The binder covers a surface of a bacterial MaoC-like domain-containing protein made up of a strand, the helices beside it and several loops. Nonpolar side chains lie there alongside charged ones.

Target sequence: MKLDLKQLVMYAGASQDFNEIHYNFDVAKKAGFSRPIVHGMLTMALCIKEALKNLNAKPQDIKKVKARFINPILLEEDINFEIKEESPDKKIVIVICKKENGETATECKVELK

Starting minibinder, 63 residues: MKIQLTKEQAQRALLFIIYQAPPDPTGEEFELSLDLETGEVTAEGDEESLEKVKAFLRAVASQ

The two are predicted to dock like this:
Amino acid sequence: MKLDLKQLVMYAGASQDFNEIHYNFDVAKKAGFSRPIVHGMLTMALCIKEALKNLNAKPQDIKKVKARFINPILLEEDINFEIKEESPDKKIVIVICKKENGETATECKVELK
Amino acid sequence: MKIQLTKEQAQRALLFIIYQAPPDPTGEEFELSLDLETGEVTAEGDEESLEKVKAFLRAVASQ
């Protein structure tokens, strides 16, 4: 899965958080990244959606969510989601968003009611 | 940081995260937890990121 510049610009508009590191290449380079970085809250949203899909559940079924934002995702980076089941009743899942290089970008734990 | 919401407010915050694009934390490492049974929200990270989350939660609470 890849996130493109249009998606990041649209997210910045929707969130009204115009931190330019998400769409300005010069700002990203000055911050030490080869290109703009994805919003952490967008990654959290994607992790929660993957969790709900895996559990065949709806947002209303959620009891608790915990997200750890560990490493940023680069614009156009090929990311993937790894899903774990921690409980026998399949009410708890941990979703790991993995960067192209195998590092963890975001860890999200979703617990159902 | 801990912030106490009602269950309804916590559910709205969750839906905003999933569908509505809340403001993004700016720190390298940040942690956010929502407990929908108690309404408790916890967050850990740098001061700027915590202020953004606090502003988001205030906006949700005022709806």
């Amino acid at each position: 899965m890849k996130l493109d510049l249009k998606q990041l610009v649209m997210y910045a508009g929707a969130s009204q958080d115009f931190n330019e590191i998400h769409y300005n290449f010069d700002v990203a380079k000055k911050a030490g990244f080869s290109r703009p970085i994805v919003h952490g809250m967008l990654t959290m949203a994607l992790c929660i959606k993957e969790a709900l899909k895996n559990l065949n559940a709806k947002p209303q079924d959620i009891k608790k969510v915990k997200a750890r934002f560990i490493n940023p995702i680069l614009l156009e980076e090929d990311i993937n989601f790894e899903i774990k089941e921690e409980s026998p009743d399949k009410k708890i899942v941990i979703v790991i968003c993995k960067k192209e290089n195998g590092e963890t970008a975001t860890e999200c734990k979703v617990e159902l009611k | 940081m801990k912030i106490q919401l009602t269950k309804e407010q916590a559910q709205r915050a969750l839906l905003f995260i999933i569908y509505q694009a809340p403001p993004d934390p700016t720190g390298e490492e940040f942690e956010l937890s929502l407990d929908l049974e108690t309404g408790e929200v916890t967050a850990e990270g740098d001061e700027e990121s915590l202020e953004k989350v606090k502003a988001f939660l205030r906006a949700v609470a005022s709806q």

All structures and binding outcomes here come from computation; none has been measured. Each trial edits the reference, the best binder so far, and is compared with it. Edited residues are always the binder's.

## Trial 1: position 24

Binder Asp24 hydrogen-bonds to target Asp17 and the backbone of target Gly40 and Met41. What follows from changing aspartate 24 to isoleucine?

The edit is computed to be unfavorable. Ile24 retains only packing against target Met41, probably because a hydrocarbon side chain cannot accept hydrogen bonds.

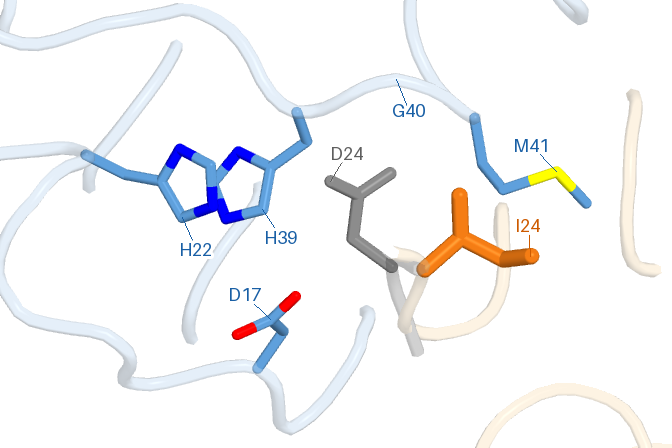
Aspartate 24 (gray) to isoleucine (orange), with target Asp17, His39, Gly40 and Met41 in blue. Each close-up shows one of several predicted models, with close polar atoms joined by dashes; only those that persist from model to model count as bonds in the text.

## Trial 2: positions 14, 20, 34

Binder Leu14 touches target Ile62, Gln20 lacks a steady partner, and Leu34 pairs backbones with target Val65. How do leucine 14 to alanine, glutamine 20 to phenylalanine and leucine 34 to methionine fare?

Together they are computed to be strongly unfavorable. No reliable binding arrangement emerges, so contacts cannot identify the cause.

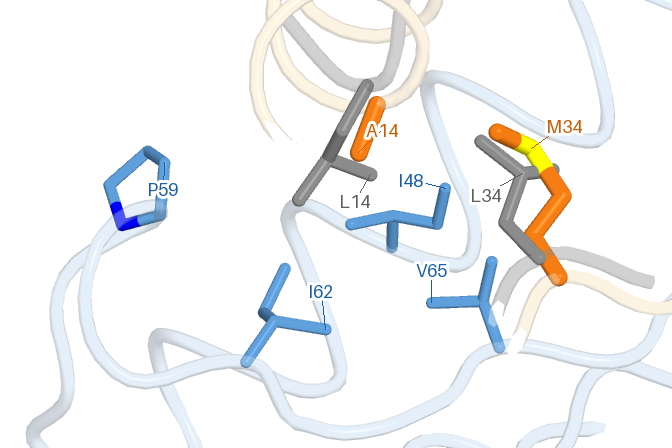
Leucine 34 to methionine and leucine 14 to alanine, near target Ile62 and Val65.

## Trial 3: positions 17, 31, 37

Binder Ile17 meets target Met41 and Met44, Glu31 salt-bridges target Lys66 and Arg68, and Glu37 touches target Lys63. What about isoleucine 17 to serine, glutamate 31 to alanine and glutamate 37 to arginine?

This set is computed to be very unfavorable, and the binder's placement becomes uncertain. Reduced nonpolar bulk and poorer charge matching may both contribute.

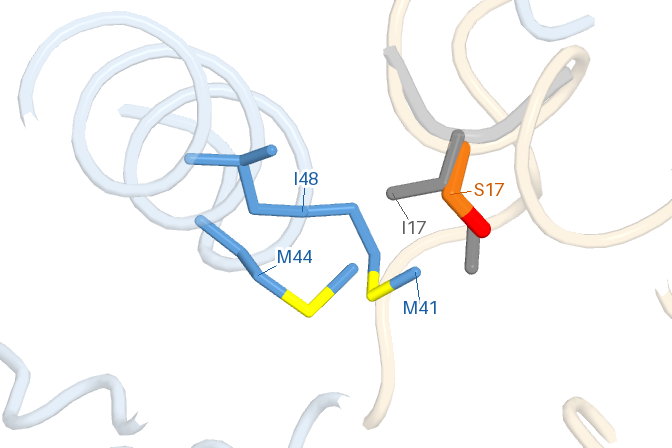
Isoleucine 17 to serine, with target Met41, Met44 and Ile48.

## Trial 4: positions 14, 24, 37

Binder Leu14, Asp24 and Glu37 contact target Ile62, the Gly40 region and Lys63, respectively. What comes of leucine 14 to phenylalanine, aspartate 24 to glutamate and glutamate 37 to alanine?

The result is computed to be markedly unfavorable. Phe14 reaches more nonpolar surface and Glu24 keeps the hydrogen bonds, but its charge approaches target Asp17. Binder Leu15, Ile18 and Tyr19 lose contacts, suggesting that added bulk shifts their helix.

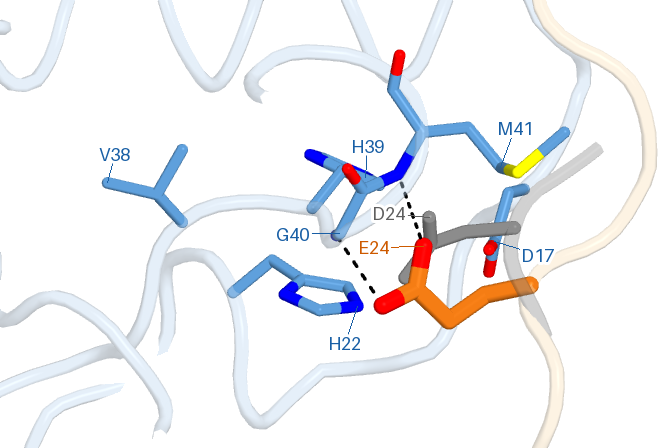
Aspartate 24 to glutamate, with target Asp17, His39 and Gly40.

## Trial 5: position 29

In a binder loop, Glu29 grazes target Phe69 and Ile70. What does glutamate 29 to proline do?

It is computed to be favorable and enters the reference. Pro29 itself makes little contact, but binder Glu28 now rests against target Phe69 and Ile70. Proline restricts backbone rotation, which may steady the loop leading into the binder's strand.

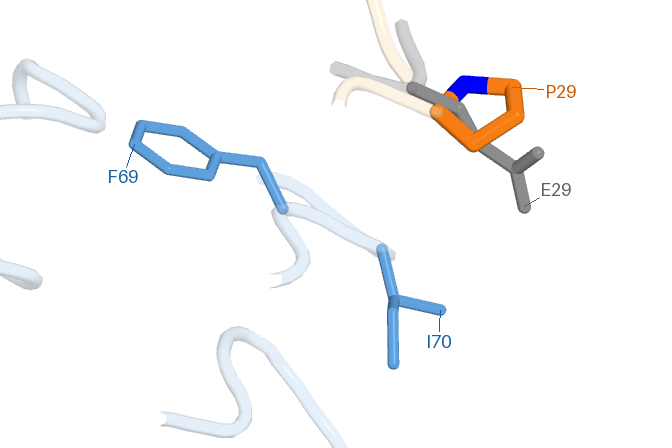
Glutamate 29 to proline, beside target Phe69 and Ile70.

## Trial 6: positions 21, 34, 37

Binder Ala21 sits against target Tyr11, Ala14 and Ser15, Leu34 pairs with target Val65, and Glu37 touches target Lys63. How about alanine 21 to tyrosine, leucine 34 to arginine and glutamate 37 to lysine?

By a wide margin, the trio is computed to be unfavorable. Without a dependable structure, crowding at position 21 and repulsion from the target's lysines remain guesses.

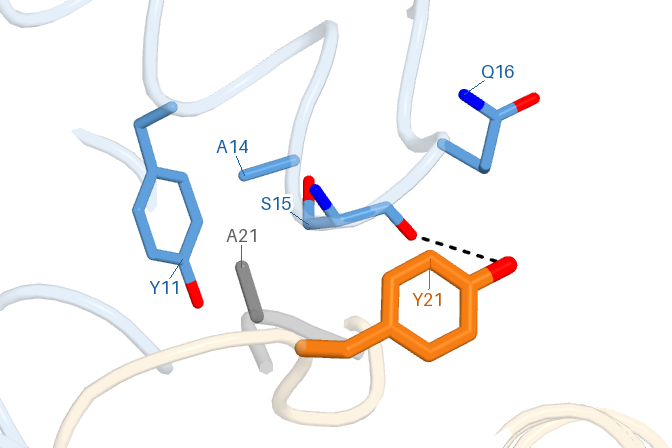
Alanine 21 to tyrosine, with target Tyr11, Ala14 and Ser15.

## Trial 7: positions 28, 33

Binder Glu28 lies against target Phe69, Ile70 and Pro72, while Ser33 hydrogen-bonds to target Val65 and touches target Lys66. What happens with glutamate 28 to valine and serine 33 to alanine?

The pair is computed to be favorable, and both are kept. Val28 covers target Phe69 and Ile70, a nonpolar patch that plausibly suits it better than glutamate. Ala33 loses the hydrogen bond, but binder Leu34 gains packing with target Val65.

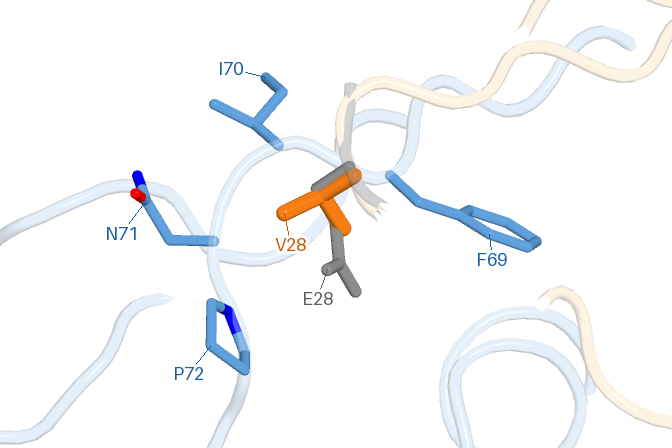
Glutamate 28 to valine, near target Phe69, Ile70 and Pro72.

## Trial 8: position 17

From the binder's first helix, Ile17 touches target Met44. How does isoleucine 17 to tyrosine compare?

The larger residue is computed to be unfavorable. Tyr17 also reaches target Met41, but binder Pro25 and Leu34 lose packing with target Phe69 and Val65, respectively. The ring may push neighboring segments away.

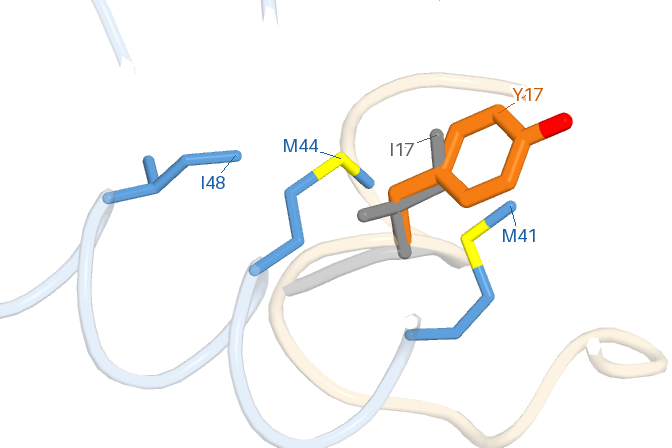
Isoleucine 17 to tyrosine, with target Met41 and Met44.

## Trial 9: positions 31, 36

Binder Glu31 salt-bridges target Lys66 and touches target Arg68; Leu36 pairs backbones with target Lys63. What results from glutamate 31 to aspartate and leucine 36 to phenylalanine?

These edits are computed to be unfavorable, although Phe36 spreads across target residues 62 to 65. Asp31 bridges to target Arg68 instead and loses its packing. Shorter reach there, or crowding by Phe36, could be responsible.

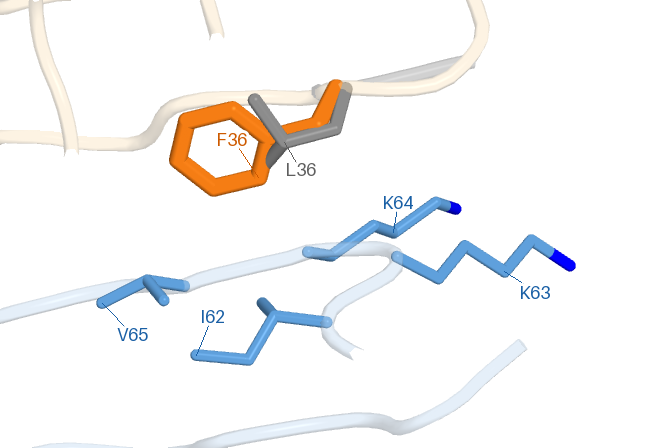
Leucine 36 to phenylalanine, along target Ile62 through Val65.

## Trial 10: positions 30, 35

On the binder's strand, Phe30 pairs with and leans on target Phe69, and Asp35 touches target Lys64. What of phenylalanine 30 to tyrosine with aspartate 35 to arginine?

The combination is computed to be unfavorable. Tyr30 keeps the same contacts, whereas Arg35 puts positive charge beside target Lys64. Repulsion is plausible, though not isolated here.

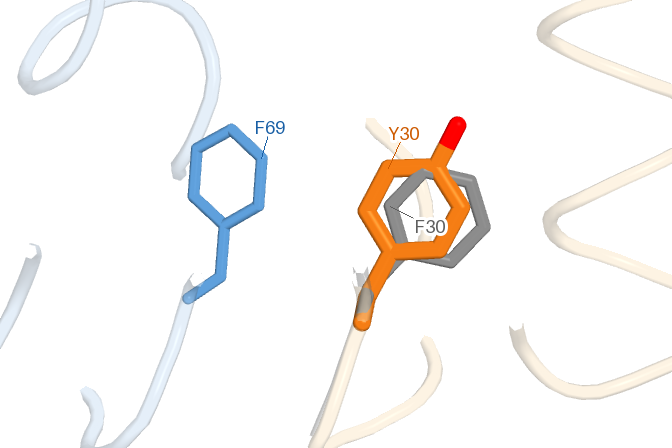
Phenylalanine 30 to tyrosine, beside target Phe69.

## Trial 11: position 29

Binder Pro29 only brushes target Phe69. What is the effect of proline 29 to glutamine?

Glutamine is computed to be unfavorable, despite forming a backbone hydrogen bond with target Phe69. Binder Val28 leaves that ring for target Asn71 and Pro72, consistent with proline having shaped the loop.

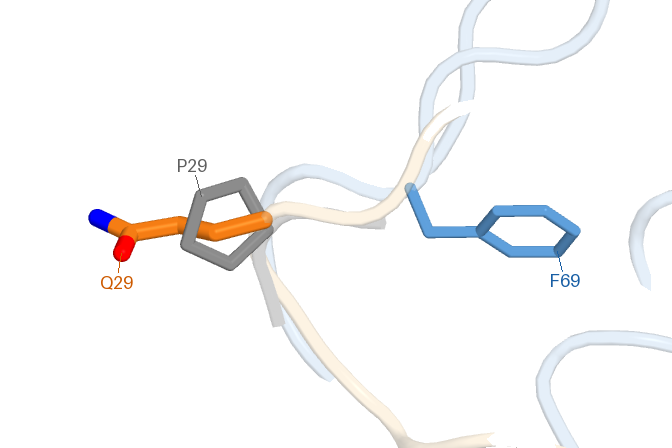
Proline 29 to glutamine, near target Phe69.

## Trial 12: position 19

Tyr19, in the binder's first helix, rests on target Lys49 and Pro59. How does tyrosine 19 to aspartate fare?

This edit is computed to be unfavorable. Asp19 hardly reaches target Lys49 and forms no salt bridge, so its charge apparently cannot replace the ring's packing.

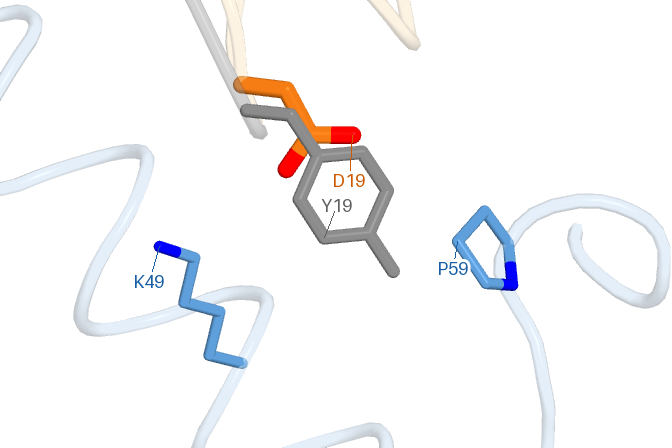
Tyrosine 19 to aspartate, with target Lys49 and Pro59.

## Trial 13: positions 14, 29, 33

Binder Leu14 touches target Ile62, Pro29 skims target Phe69, and Ala33 meets target Lys66. What follows from leucine 14 to isoleucine, proline 29 to asparagine and alanine 33 to isoleucine?

Jointly, they are computed to be unfavorable. Ile14 switches to target Val65, and Ile33 adds target Lys64. Asn29 hydrogen-bonds to target Phe69 while binder Val28 loses that ring, as with glutamine, so removing proline may contribute.

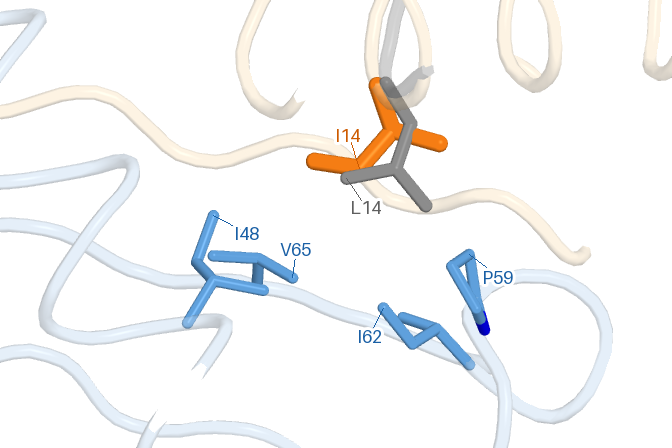
Leucine 14 to isoleucine, near target Ile62 and Val65.

## Trial 14: positions 17, 30, 35

Binder Ile17, Phe30 and Asp35 contact target Met44, Phe69 and Lys64, respectively. What about isoleucine 17 to valine, phenylalanine 30 to histidine and aspartate 35 to asparagine?

The variant is computed to be unfavorable. Val17 touches target Met41 and Met44, and Asn35 stays against target Lys64. His30 keeps only backbone pairing, and binder Lys52 loses its salt bridge to target Asp17; either loss might matter.

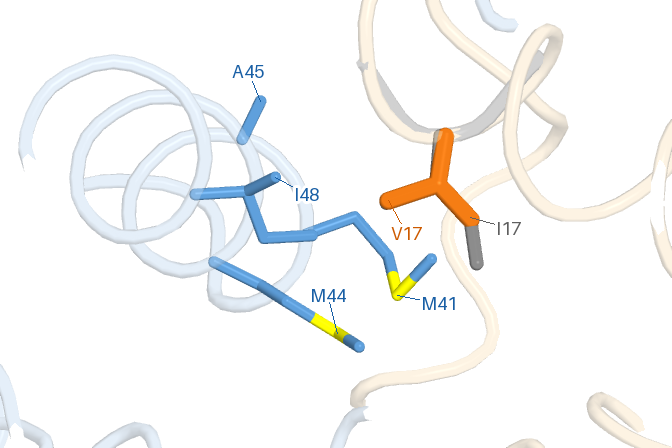
Isoleucine 17 to valine, with target Met41 and Met44.

## Trial 15: positions 20, 22, 26

Along the binder's loop, Gln20 grazes target Tyr11, Pro22 rests on target Met41, and Thr26 brushes target Asn19. What do glutamine 20 to glycine, proline 22 to alanine and threonine 26 to aspartate bring?

As a group they are computed to be favorable, and all join the reference. Gly20 makes only light contact. Ala22 adds a backbone hydrogen bond to target Tyr11, perhaps through the NH that proline lacks, and Asp26 hydrogen-bonds to target Asn19 and His22. These bonds may outweigh some lost helix packing and the approach of binder Asp24 and Asp26 to target Asp17.

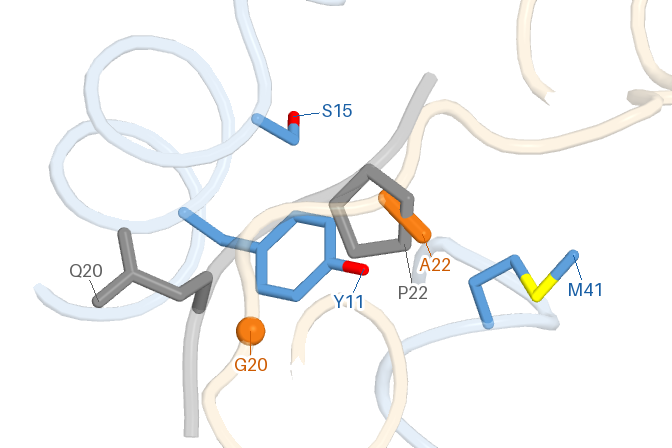
Proline 22 to alanine and glutamine 20 to glycine, near target Tyr11, Ser15 and Met41.

## Trial 16: positions 28, 32

Binder Val28 covers target Phe69 and Ile70; Leu32 meets target Met41 and Met44 and pairs with target Ala67. How do valine 28 to serine and leucine 32 to alanine compare?

They are computed to be strongly unfavorable. Ser28 makes only faint contact, and Ala32 keeps just the backbone bond. Strand pairing seems to need nonpolar packing around it.

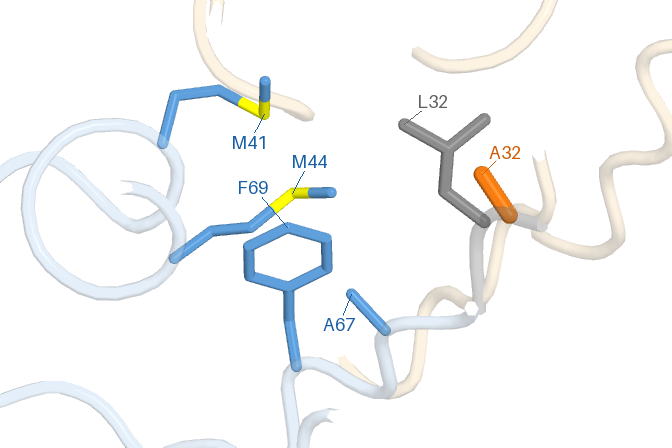
Leucine 32 to alanine, with target Met41, Met44 and Ala67.

## Trial 17: positions 24, 36

Binder Asp24 hydrogen-bonds to target Asp17, Gly40 and Met41, and Leu36 pairs with target Lys63. What comes of aspartate 24 to asparagine and leucine 36 to glutamate?

The change is computed to be very unfavorable, even though those bonds persist and Glu36 salt-bridges target Lys113. Binder Pro23 and Leu34 lose packing, but the contacts hardly explain so large a drop. Neutral asparagine may accept hydrogen bonds less well.

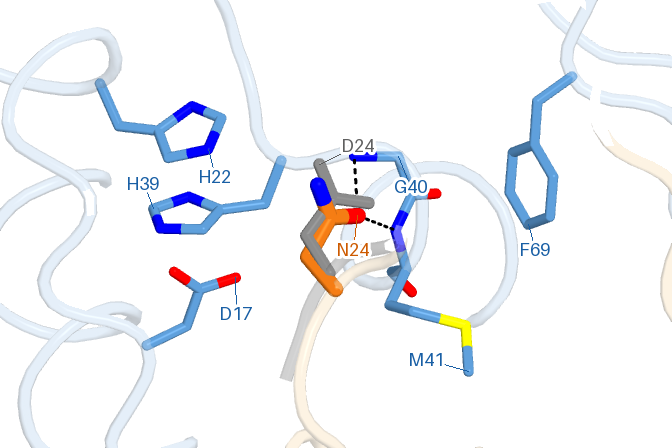
Aspartate 24 to asparagine, with target Asp17, Gly40 and Met41.

## What the target wants

The best design comes from trial 15 and also carries the edits of trials 5 and 7. It is computed to be far more favorable than the start, with a confidently predicted interface.

Final sequence: MKIQLTKEQAQRALLFIIYGAAPDPDGVPFELALDLETGEVTAEGDEESLEKVKAFLRAVASQ

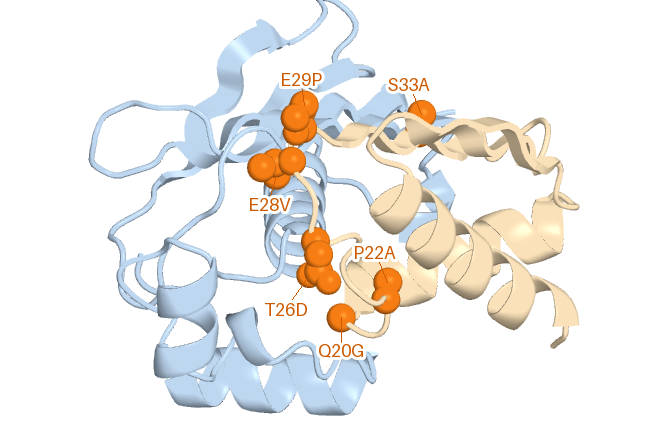
The final complex, with the target pale blue, the binder pale orange and the changed side chains as orange spheres.

The predictions favor backbone pairing between binder positions 30, 32, 34 and 36 and target Phe69, Ala67, Val65 and Lys63, supported by nonpolar side chains. Binder Ile17 and Leu32 cover target Met41 and Met44, binder Leu14 and Ile18 cover target Ile62, Ile48 and Pro59, and binder Val28 and Phe30 meet target Phe69. Acidic residues at binder positions 31, 35 and 37 face the target strand's lysines.

In the binder's loop, the predictions favor Asp24 against the backbone of target Gly40 and Met41, and Pro29, probably for its shape. Gly20, Ala22 and Asp26 are supported only as a group, as are Val28 and Ala33.

Single edits argue against isoleucine at binder position 24, tyrosine at 17, aspartate at 19 and glutamine at 29. Combined edits suggest avoiding smaller nonpolar anchors and positive charge beside the target's strand. An added contact does not by itself improve predicted binding, since it can come with losses nearby.